Side-chain changes at the interface of a nanobody and an ArsR-type protein

The surface that the nanobody covers on its target, an HTH arsR-type domain-containing protein, is largely helical and extends onto neighbouring strands and the C-terminal tail. It combines small hydrophobic patches with polar, basic and acidic side chains. All structures and binding outcomes described here are computed predictions, and none comes from an experiment.

Target sequence: MSQDIEAIANTLKLLSDGTRLTILALLKEKELCVCDLVDLLQTTQPNVSQHLRKLKNGGLVTETKRKQWVYYSLNMDEKPYLQGILDEMPSMKEQIDQLDPDCCR

Starting nanobody: EVQLLESGGGLVQPGGSLRLSCAASGFTISESETSWVRQAPGKGPEWVSGIWDSEGYIYYARSVKGRFTISRDNSKNTLYLQMNSLRAEDTAVYYCARFEETDDDDPSDDVEYYRGQGTLVTVSS

Here is the predicted structure of the unmutated complex.
Amino acid sequence: MSQDIEAIANTLKLLSDGTRLTILALLKEKELCVCDLVDLLQTTQPNVSQHLRKLKNGGLVTETKRKQWVYYSLNMDEKPYLQGILDEMPSMKEQIDQLDPDCCR
Amino acid sequence: EVQLLESGGGLVQPGGSLRLSCAASGFTISESETSWVRQAPGKGPEWVSGIWDSEGYIYYARSVKGRFTISRDNSKNTLYLQMNSLRAEDTAVYYCARFEETDDDDPSDDVEYYRGQGTLVTVSS
Repeated sequence: MSQDIEAIANTLKLLSDGTRLTILALLKEKELCVCDLVDLLQTTQPNVSQHLRKLKNGGLVTETKRKQWVYYSLNMDEKPYLQGILDEMPSMKEQIDQLDPDCCR
Repeated sequence: EVQLLESGGGLVQPGGSLRLSCAASGFTISESETSWVRQAPGKGPEWVSGIWDSEGYIYYARSVKGRFTISRDNSKNTLYLQMNSLRAEDTAVYYCARFEETDDDDPSDDVEYYRGQGTLVTVSS
């Protein structure tokens, strides 16, 4: 059980960043690419990519390559507490619905 | 010690093509996160394209998607940007940038980076 506590603590450390938590809240709604996240977060591509690398290394997101694009999605399988945290976040659906879908095609 | 030298800029007509090169020294380009950044006169920098990890995952800004192709040649330690279907709004100084990887749990929005002096691309009829 010390492994579970340490794993949870490491995950919470990743979530302690506002940008990373916002990325996860967005990915709760929809699989997104870097270009989409840059637009939604209104920041730079290198900032988004560095946060995504930390989330990927922490096992919280999965990359999928489709044609020439890379998409990110949540990896929440063995982390039911993560769903509870994300359920407390505001809905991002409206922001995502207004997103131009051409970014990753 | 870290040096980036951009080349390949010039004057080209709309619809034309250019290939930019960035010769890197003082670091290994295949193990770094590198990008092309452009700055038009009187505007802030725009992150055009990048290669962001060891697997070579690629980013393109919406404004260049489908027209620009980023690549690298690890044997020459060189980053490239193939620019096709050029438009007047692509006119800018183009910089090759290398980002500092940080162990910081809270990366700044102002990511630190090295860049060269740039190469001017002018798209005009």

Numbering is sequential along each chain and follows no antibody scheme. In the starting model, binder Trp47, Phe99 and Val111 gather around target Pro46, while binder Tyr59 in CDR2 lies against target Cys35, Val38 and Gln45. Binder Glu33 in CDR1 pairs with target Arg53, and the binder's framework residues Arg62 and Lys65 reach the target's tail. Each variant is built on, and compared with, the best design so far, called the baseline.

(1) Y57F, Y59R, T102P and D106S are predicted to diminish binding sharply. The variant has no reliable placement on the target. In the baseline, binder Tyr57 rests on target Val70 and binder Tyr59 covers an uncharged patch. Arginine may suit that patch poorly, although the four changes cannot be separated.

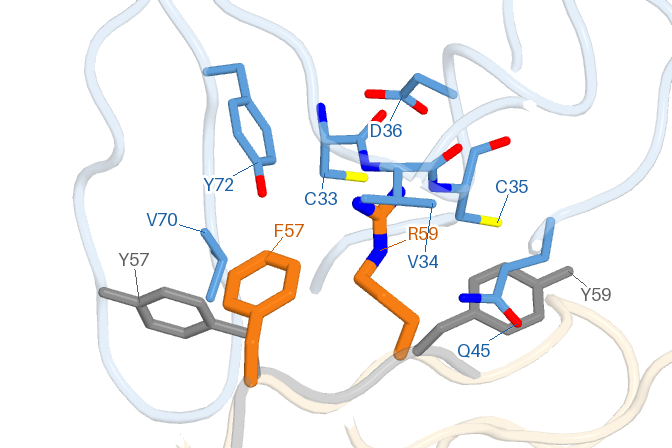
Y59R and Y57F overlaid on the baseline pose near target Cys35, Gln45 and Val70, with old side chains gray, new ones orange and target residues blue. The close-ups each come from a single predicted structure, whose polar contacts are dashed; the description keeps to bonds found in a majority of the models.

(2) For E33A, Y57R and D105W, the predicted effect is strongly negative. Alanine cannot keep the salt bridge from binder Glu33 to target Arg53, and arginine brings a charge where a ring meets target Val70. Binder Asp105 bonds to target Arg20 through its backbone, so its replacement is harder to interpret, especially as the new pose is uncertain.

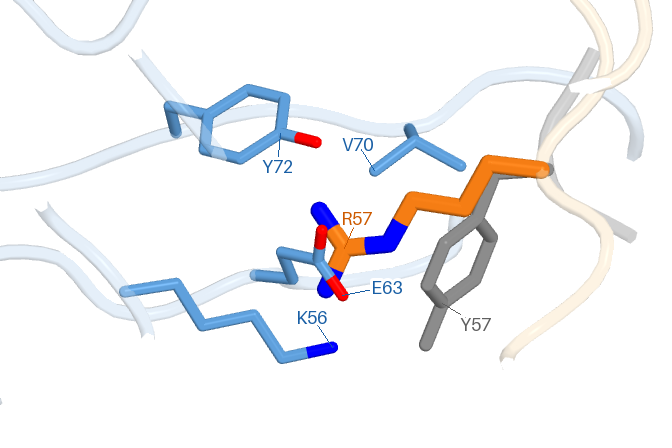
Y57R overlaid on the baseline pose beside target Glu63 and Val70.

(3) With G50P and V111Y, predicted binding is reduced. Binder Gly50 only grazes target Gln45, and binder Val111 sits against target Pro46. Proline could strain the backbone and tyrosine could crowd the interface, but no dependable pose is available to check either idea.

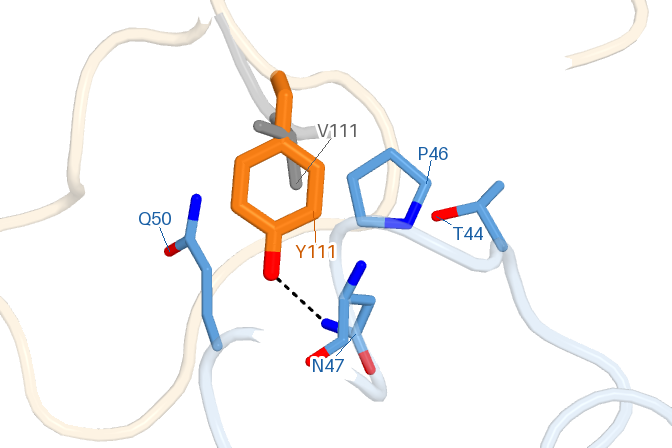
V111Y with target Thr44, Pro46, Asn47 and Gln50.

(4) E100L and D106H, both in CDR3, are predicted to boost binding. Binder Asp106 lies near the equally negative target Asp17, whereas histidine hydrogen-bonds to that residue and packs against it. Binder Leu100 makes no consistent contact, so relief of repulsion is the more evident explanation, though it is not tested alone. Nearby, a backbone hydrogen bond to target His51 appears and one to target Asn47 disappears. Both changes enter the baseline.

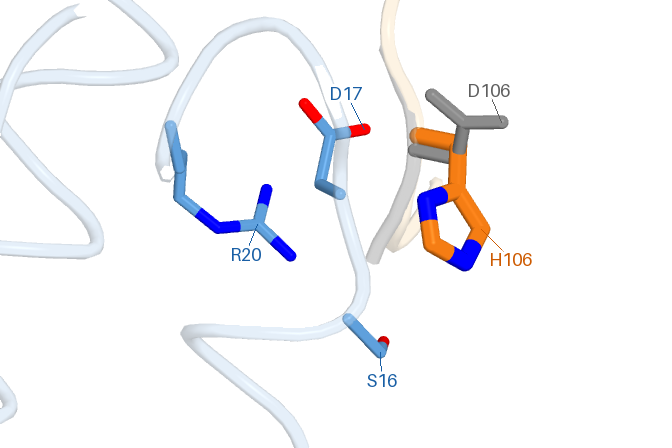
D106H beside target Ser16, Asp17 and Arg20.

(5) The predicted effect of D104E, S108A and D109I is strongly negative. In the baseline, binder Asp109 hydrogen-bonds to target Thr43 and Asn47, binder Ser108 brushes the latter, and the backbone of binder Asp104 bonds to target Lys54. An isoleucine side chain cannot form hydrogen bonds, which may help explain why no clear binding mode emerges.

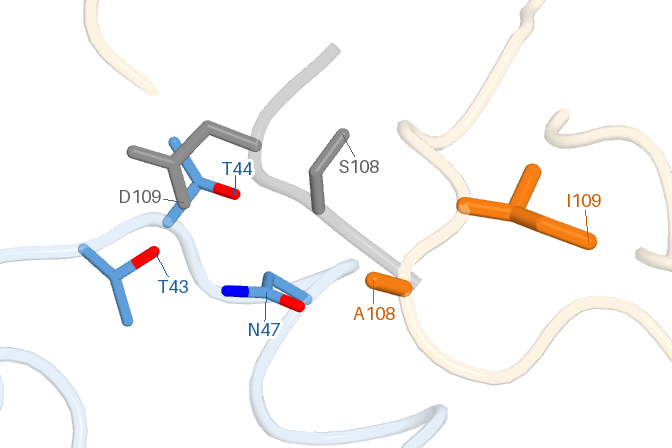
D109I and S108A superimposed on the baseline pose near target Thr43, Thr44 and Asn47.

(6) D104S with the reversion H106D is predicted to diminish binding. The restored aspartate gives up histidine's contacts with target Asp17, and binder Ser104 lacks the backbone bond to target Lys54. Contacts with target Arg20, Arg53 and Trp69 also lapse. The result is consistent with an acid being unfavorable near target Asp17.

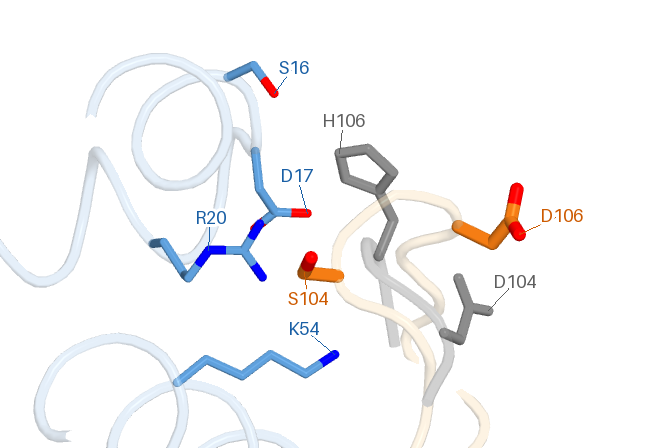
H106D and D104S with target Asp17, Arg20 and Lys54.

(7) Combining I58P, Y59F and D103R leaves predicted binding greatly reduced, and the pose unresolved. Binder Ile58 shares a backbone-to-backbone hydrogen bond with target Gln68, an arrangement that proline, rigid and lacking an amide hydrogen, could disrupt. The variant also removes the hydroxyl of binder Tyr59 and introduces a positive charge near target Lys54.

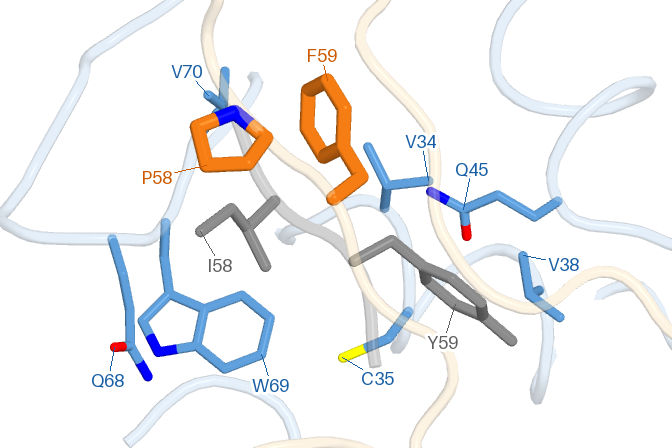
Y59F and I58P with target Cys35, Gln45 and Gln68.

(8) Y59E, F99W and E101R have a strongly negative predicted effect. The complex cannot be modelled reliably, but the old contacts suggest reasons. Binder Glu101 forms a salt bridge with target Arg53, which arginine would repel. Glutamate also replaces the ring covering target Val34, Cys35 and Val38, and tryptophan adds bulk at target Pro46 and Gln50.

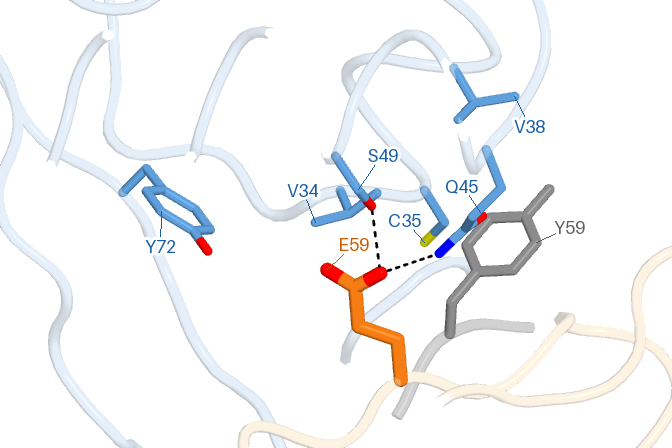
Y59E among target Val34, Cys35, Val38 and Gln45.

(9) After S35Y and P107T, predicted binding is reduced. Binder Tyr35 gains packing on target Gln45 and Pro46, but binder Thr107 loses proline's hold on target Gln50, His51 and Lys54. The adjacent bonds to target Asp17 and Arg20 vanish too, suggesting that a nonpolar residue at binder position 107 helps seat this stretch of CDR3.

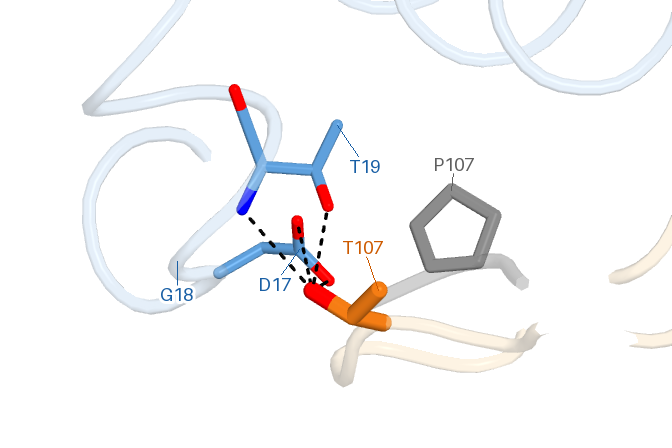
P107T near target Asp17, Gly18 and Thr19, with the old binder superimposed on the new pose.

(10) E33D, W52E, I58L and P107I are together predicted to diminish binding. The new contacts are too uncertain to read. In the baseline, binder Trp52 covers target Val34 and Val70, and placing a carboxylate against these valines is a plausible cost. The other changes preserve acidic or nonpolar character, but may still contribute.

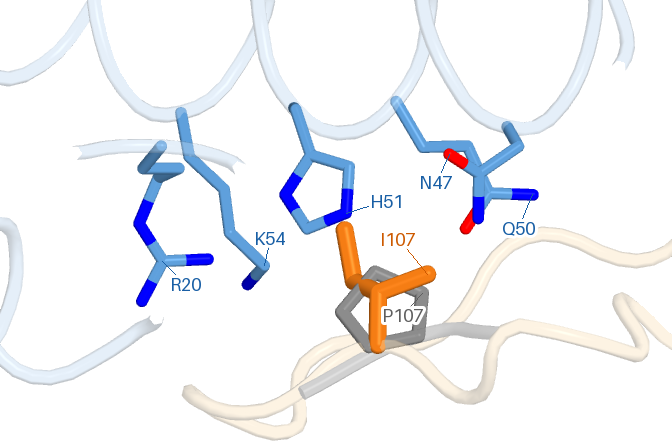
P107I with target Gln50, His51 and Lys54.

(11) With I58Y, F99I and P107I, predicted binding is improved. Each new side chain keeps its predecessor's packing partners: binder Tyr58 meets target Gln68, binder Ile99 meets target Pro46 and Gln50, and binder Ile107 meets target Gln50, His51 and Lys54. Backbone bonds to target Gln68 and His51 are lost, while hydrogen bonds to target Gln45 and Asn47 appear, and binder Arg62 trades a salt bridge with target Asp36 for one with target Asp100. These exchanges single out no cause, but isoleucine at 107 is evidently acceptable in this setting. All three changes are carried forward.

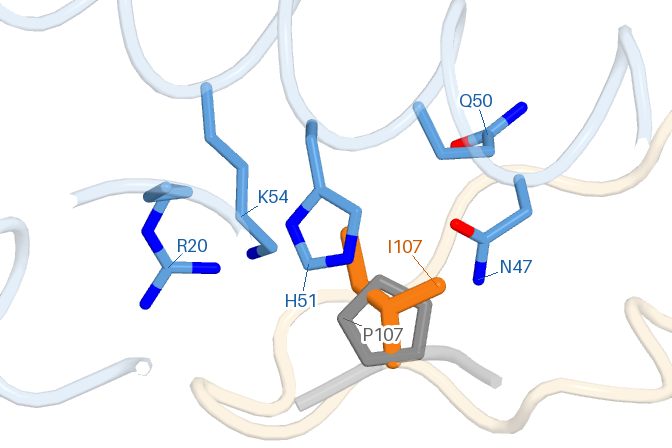
P107I beside target Asn47, Gln50, His51 and Lys54.

(12) The predicted effect of E33D, W52F, D53G and D104S is positive. Binder Phe52 keeps tryptophan's contact with target Val34 and exchanges target Ser49 for Gln45 and Val70. Binder Asp33 retains the salt bridge to target Arg53 while shedding glutamate's hydrogen bonds, and binder Ser104 here preserves the backbone bond to target Lys54. Binder position 53 has no stable contact before or after. The smaller ring may fit the valines better, but the gain belongs to the whole set, which joins the baseline.

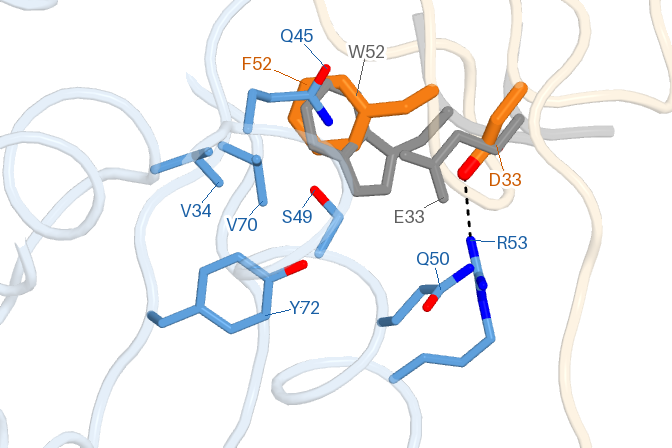
W52F and E33D with target Val34, Gln45, Arg53 and Val70.

(13) F52H, Y59L, L100Y and S108R are predicted to diminish binding greatly. No trustworthy pose results. Of the binder rings flanking target Gln45, one becomes more polar and the other is removed. Binder Leu100 and Ser108 bond through their backbones to target Gln50 and Asn47, respectively, and larger side chains might displace them.

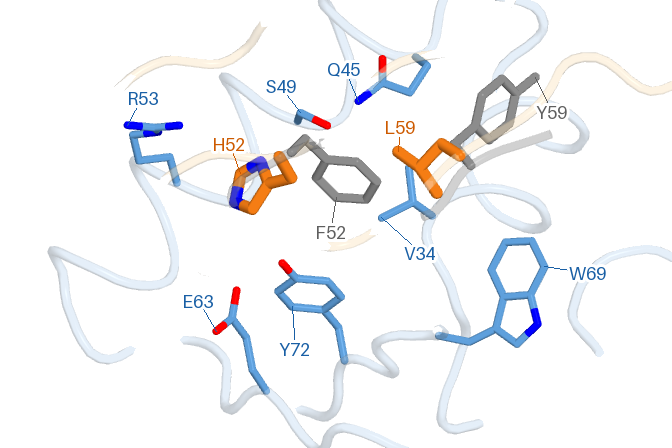
Y59L and F52H near target Val34, Gln45 and Ser49.

(14) For G50Y, F52K, Y59F and I107T, predicted binding is sharply reduced. Binder Lys52 forms a salt bridge with target Glu63, but abandons the valines and approaches the positive target Arg53. Binder Thr107 leaves target Gln50, His51 and Lys54. Although binder Tyr50 and Phe59 both touch target Gln45, the new contacts apparently do not compensate for the lost packing.

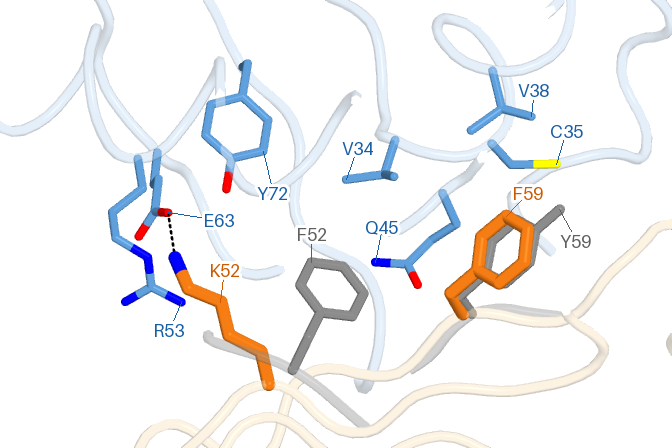
F52K and Y59F with target Val34, Gln45, Arg53 and Glu63.

(15) S35D, D103E, I107Y and S108K give a strongly negative predicted effect. Tyrosine may be too large for the site of binder Ile107, against target Gln50, His51 and Lys54, and new charges arrive beside the neutral target Gln45 and Asn47. With the binder's placement undetermined, these reasons remain conjecture.

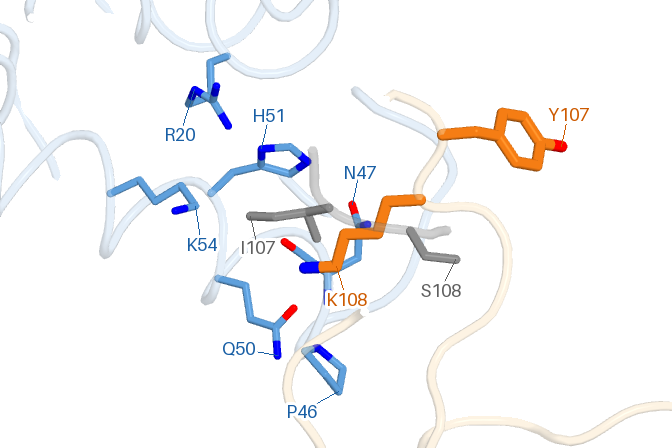
I107Y and S108K overlaid on the baseline pose near target Asn47, His51 and Lys54.

(16) Y58L, I99F and I107V are predicted to diminish binding markedly. The altered residues keep their packing partners, though binder Leu58 lacks the backbone bond to target Gln68. Elsewhere, binder Phe52 loses target Val34 and Val70, which suggests a shift of CDR2. The contacts only partly explain so large a decline.

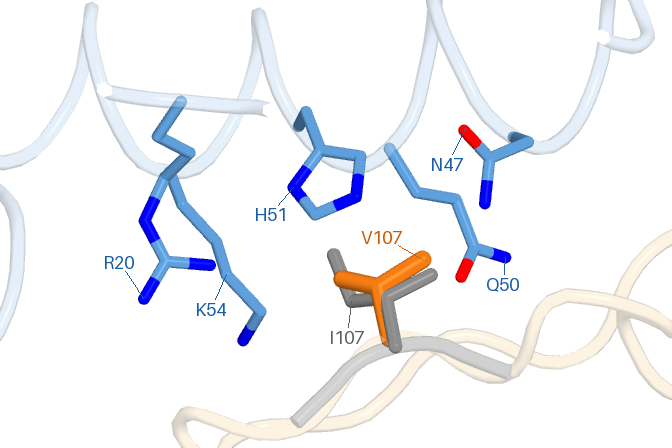
I107V with target Asn47, Gln50, His51 and Lys54.

(17) With S35F, L100M and I107V, the predicted effect is negative. Binder Phe35 adds packing on target Gln45 and Pro46, binder Met100 keeps the backbone bond to target Gln50, and binder Val107 touches the same residues as isoleucine. The contacts do not account for this outcome.

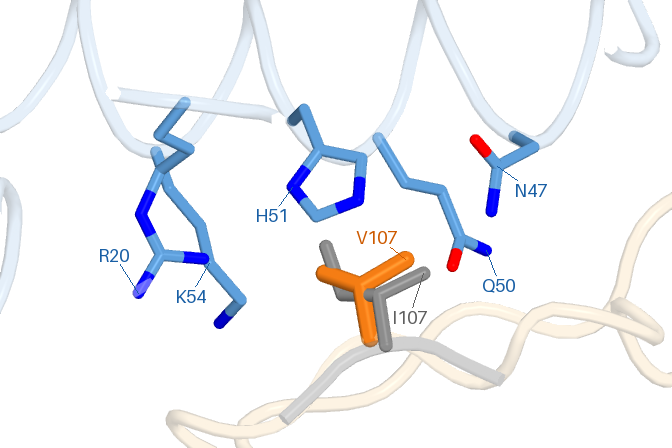
I107V beside target Gln50, His51 and Lys54.

(18) G56N, Y59T and L100I leave predicted binding much reduced. Binder Thr59 hydrogen-bonds to target Gln45 and touches target Val34, but no longer covers target Cys35. Binder Phe52 moves from the valines to target Pro46 and Ser49, and backbone bonds to target Gln50 and Lys65 are lost. One reading is that the tyrosine helps position the rest of CDR2.

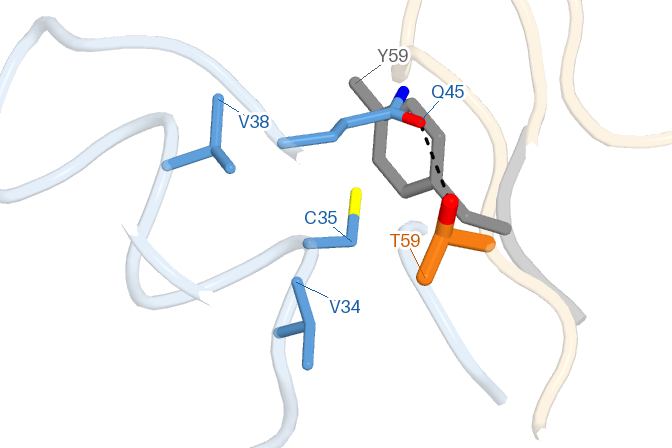
Y59T among target Val34, Cys35, Val38 and Gln45.

The best design overall is variant 12, which carries E33D, W52F, D53G, I58Y, F99I, E100L, D104S, D106H and P107I. Its predicted binding is greatly improved over the start, and its interface is modelled with moderate confidence.

Final nanobody: EVQLLESGGGLVQPGGSLRLSCAASGFTISESDTSWVRQAPGKGPEWVSGIFGSEGYYYYARSVKGRFTISRDNSKNTLYLQMNSLRAEDTAVYYCARILETDSDHISDDVEYYRGQGTLVTVSS

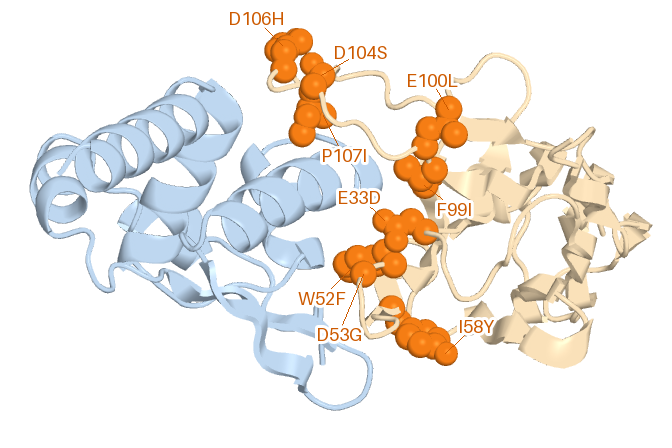
The final complex, with the target pale blue, the binder pale orange and side chains that differ from the start as orange spheres.

Because every variant combines changes, the preferences of single positions are inferences. The predictions favor an aromatic CDR2 face, with binder Phe52 on target Val34 and Val70, binder Tyr57 on target Glu63, Lys65 and Val70, binder Tyr58 on target Gln68, and binder Tyr59 on target Cys35 and Gln45. They also favor nonpolar cover of target Pro46 by binder Trp47, Ile99 and Val111, and an isoleucine at binder position 107 against target Gln50, His51 and Lys54.

Around this core, the favored design matches charges. Binder Asp33 and Asp105 pair with target Arg53 and Lys13, respectively, and binder Arg62 pairs with target Asp39 and Asp100. Binder Lys65 bonds to the backbone of the target's tail, while the CDR3 backbone bonds to target Arg20, Asn47, Gln50 and Lys54. At binder position 106, avoiding an acid may matter more than histidine's own bond, which is not among the final contacts.

The predictions disfavor variants that replace binder Tyr59, Ser108, Ser35 or Gly50, that put a charged residue or histidine at position 52, or that put threonine, valine or tyrosine at position 107. Every variant that adds arginine or lysine to the binding loops is also predicted to bind far less well, so the pattern to follow is a well-fitted, uncharged core with complementary charges at its edge.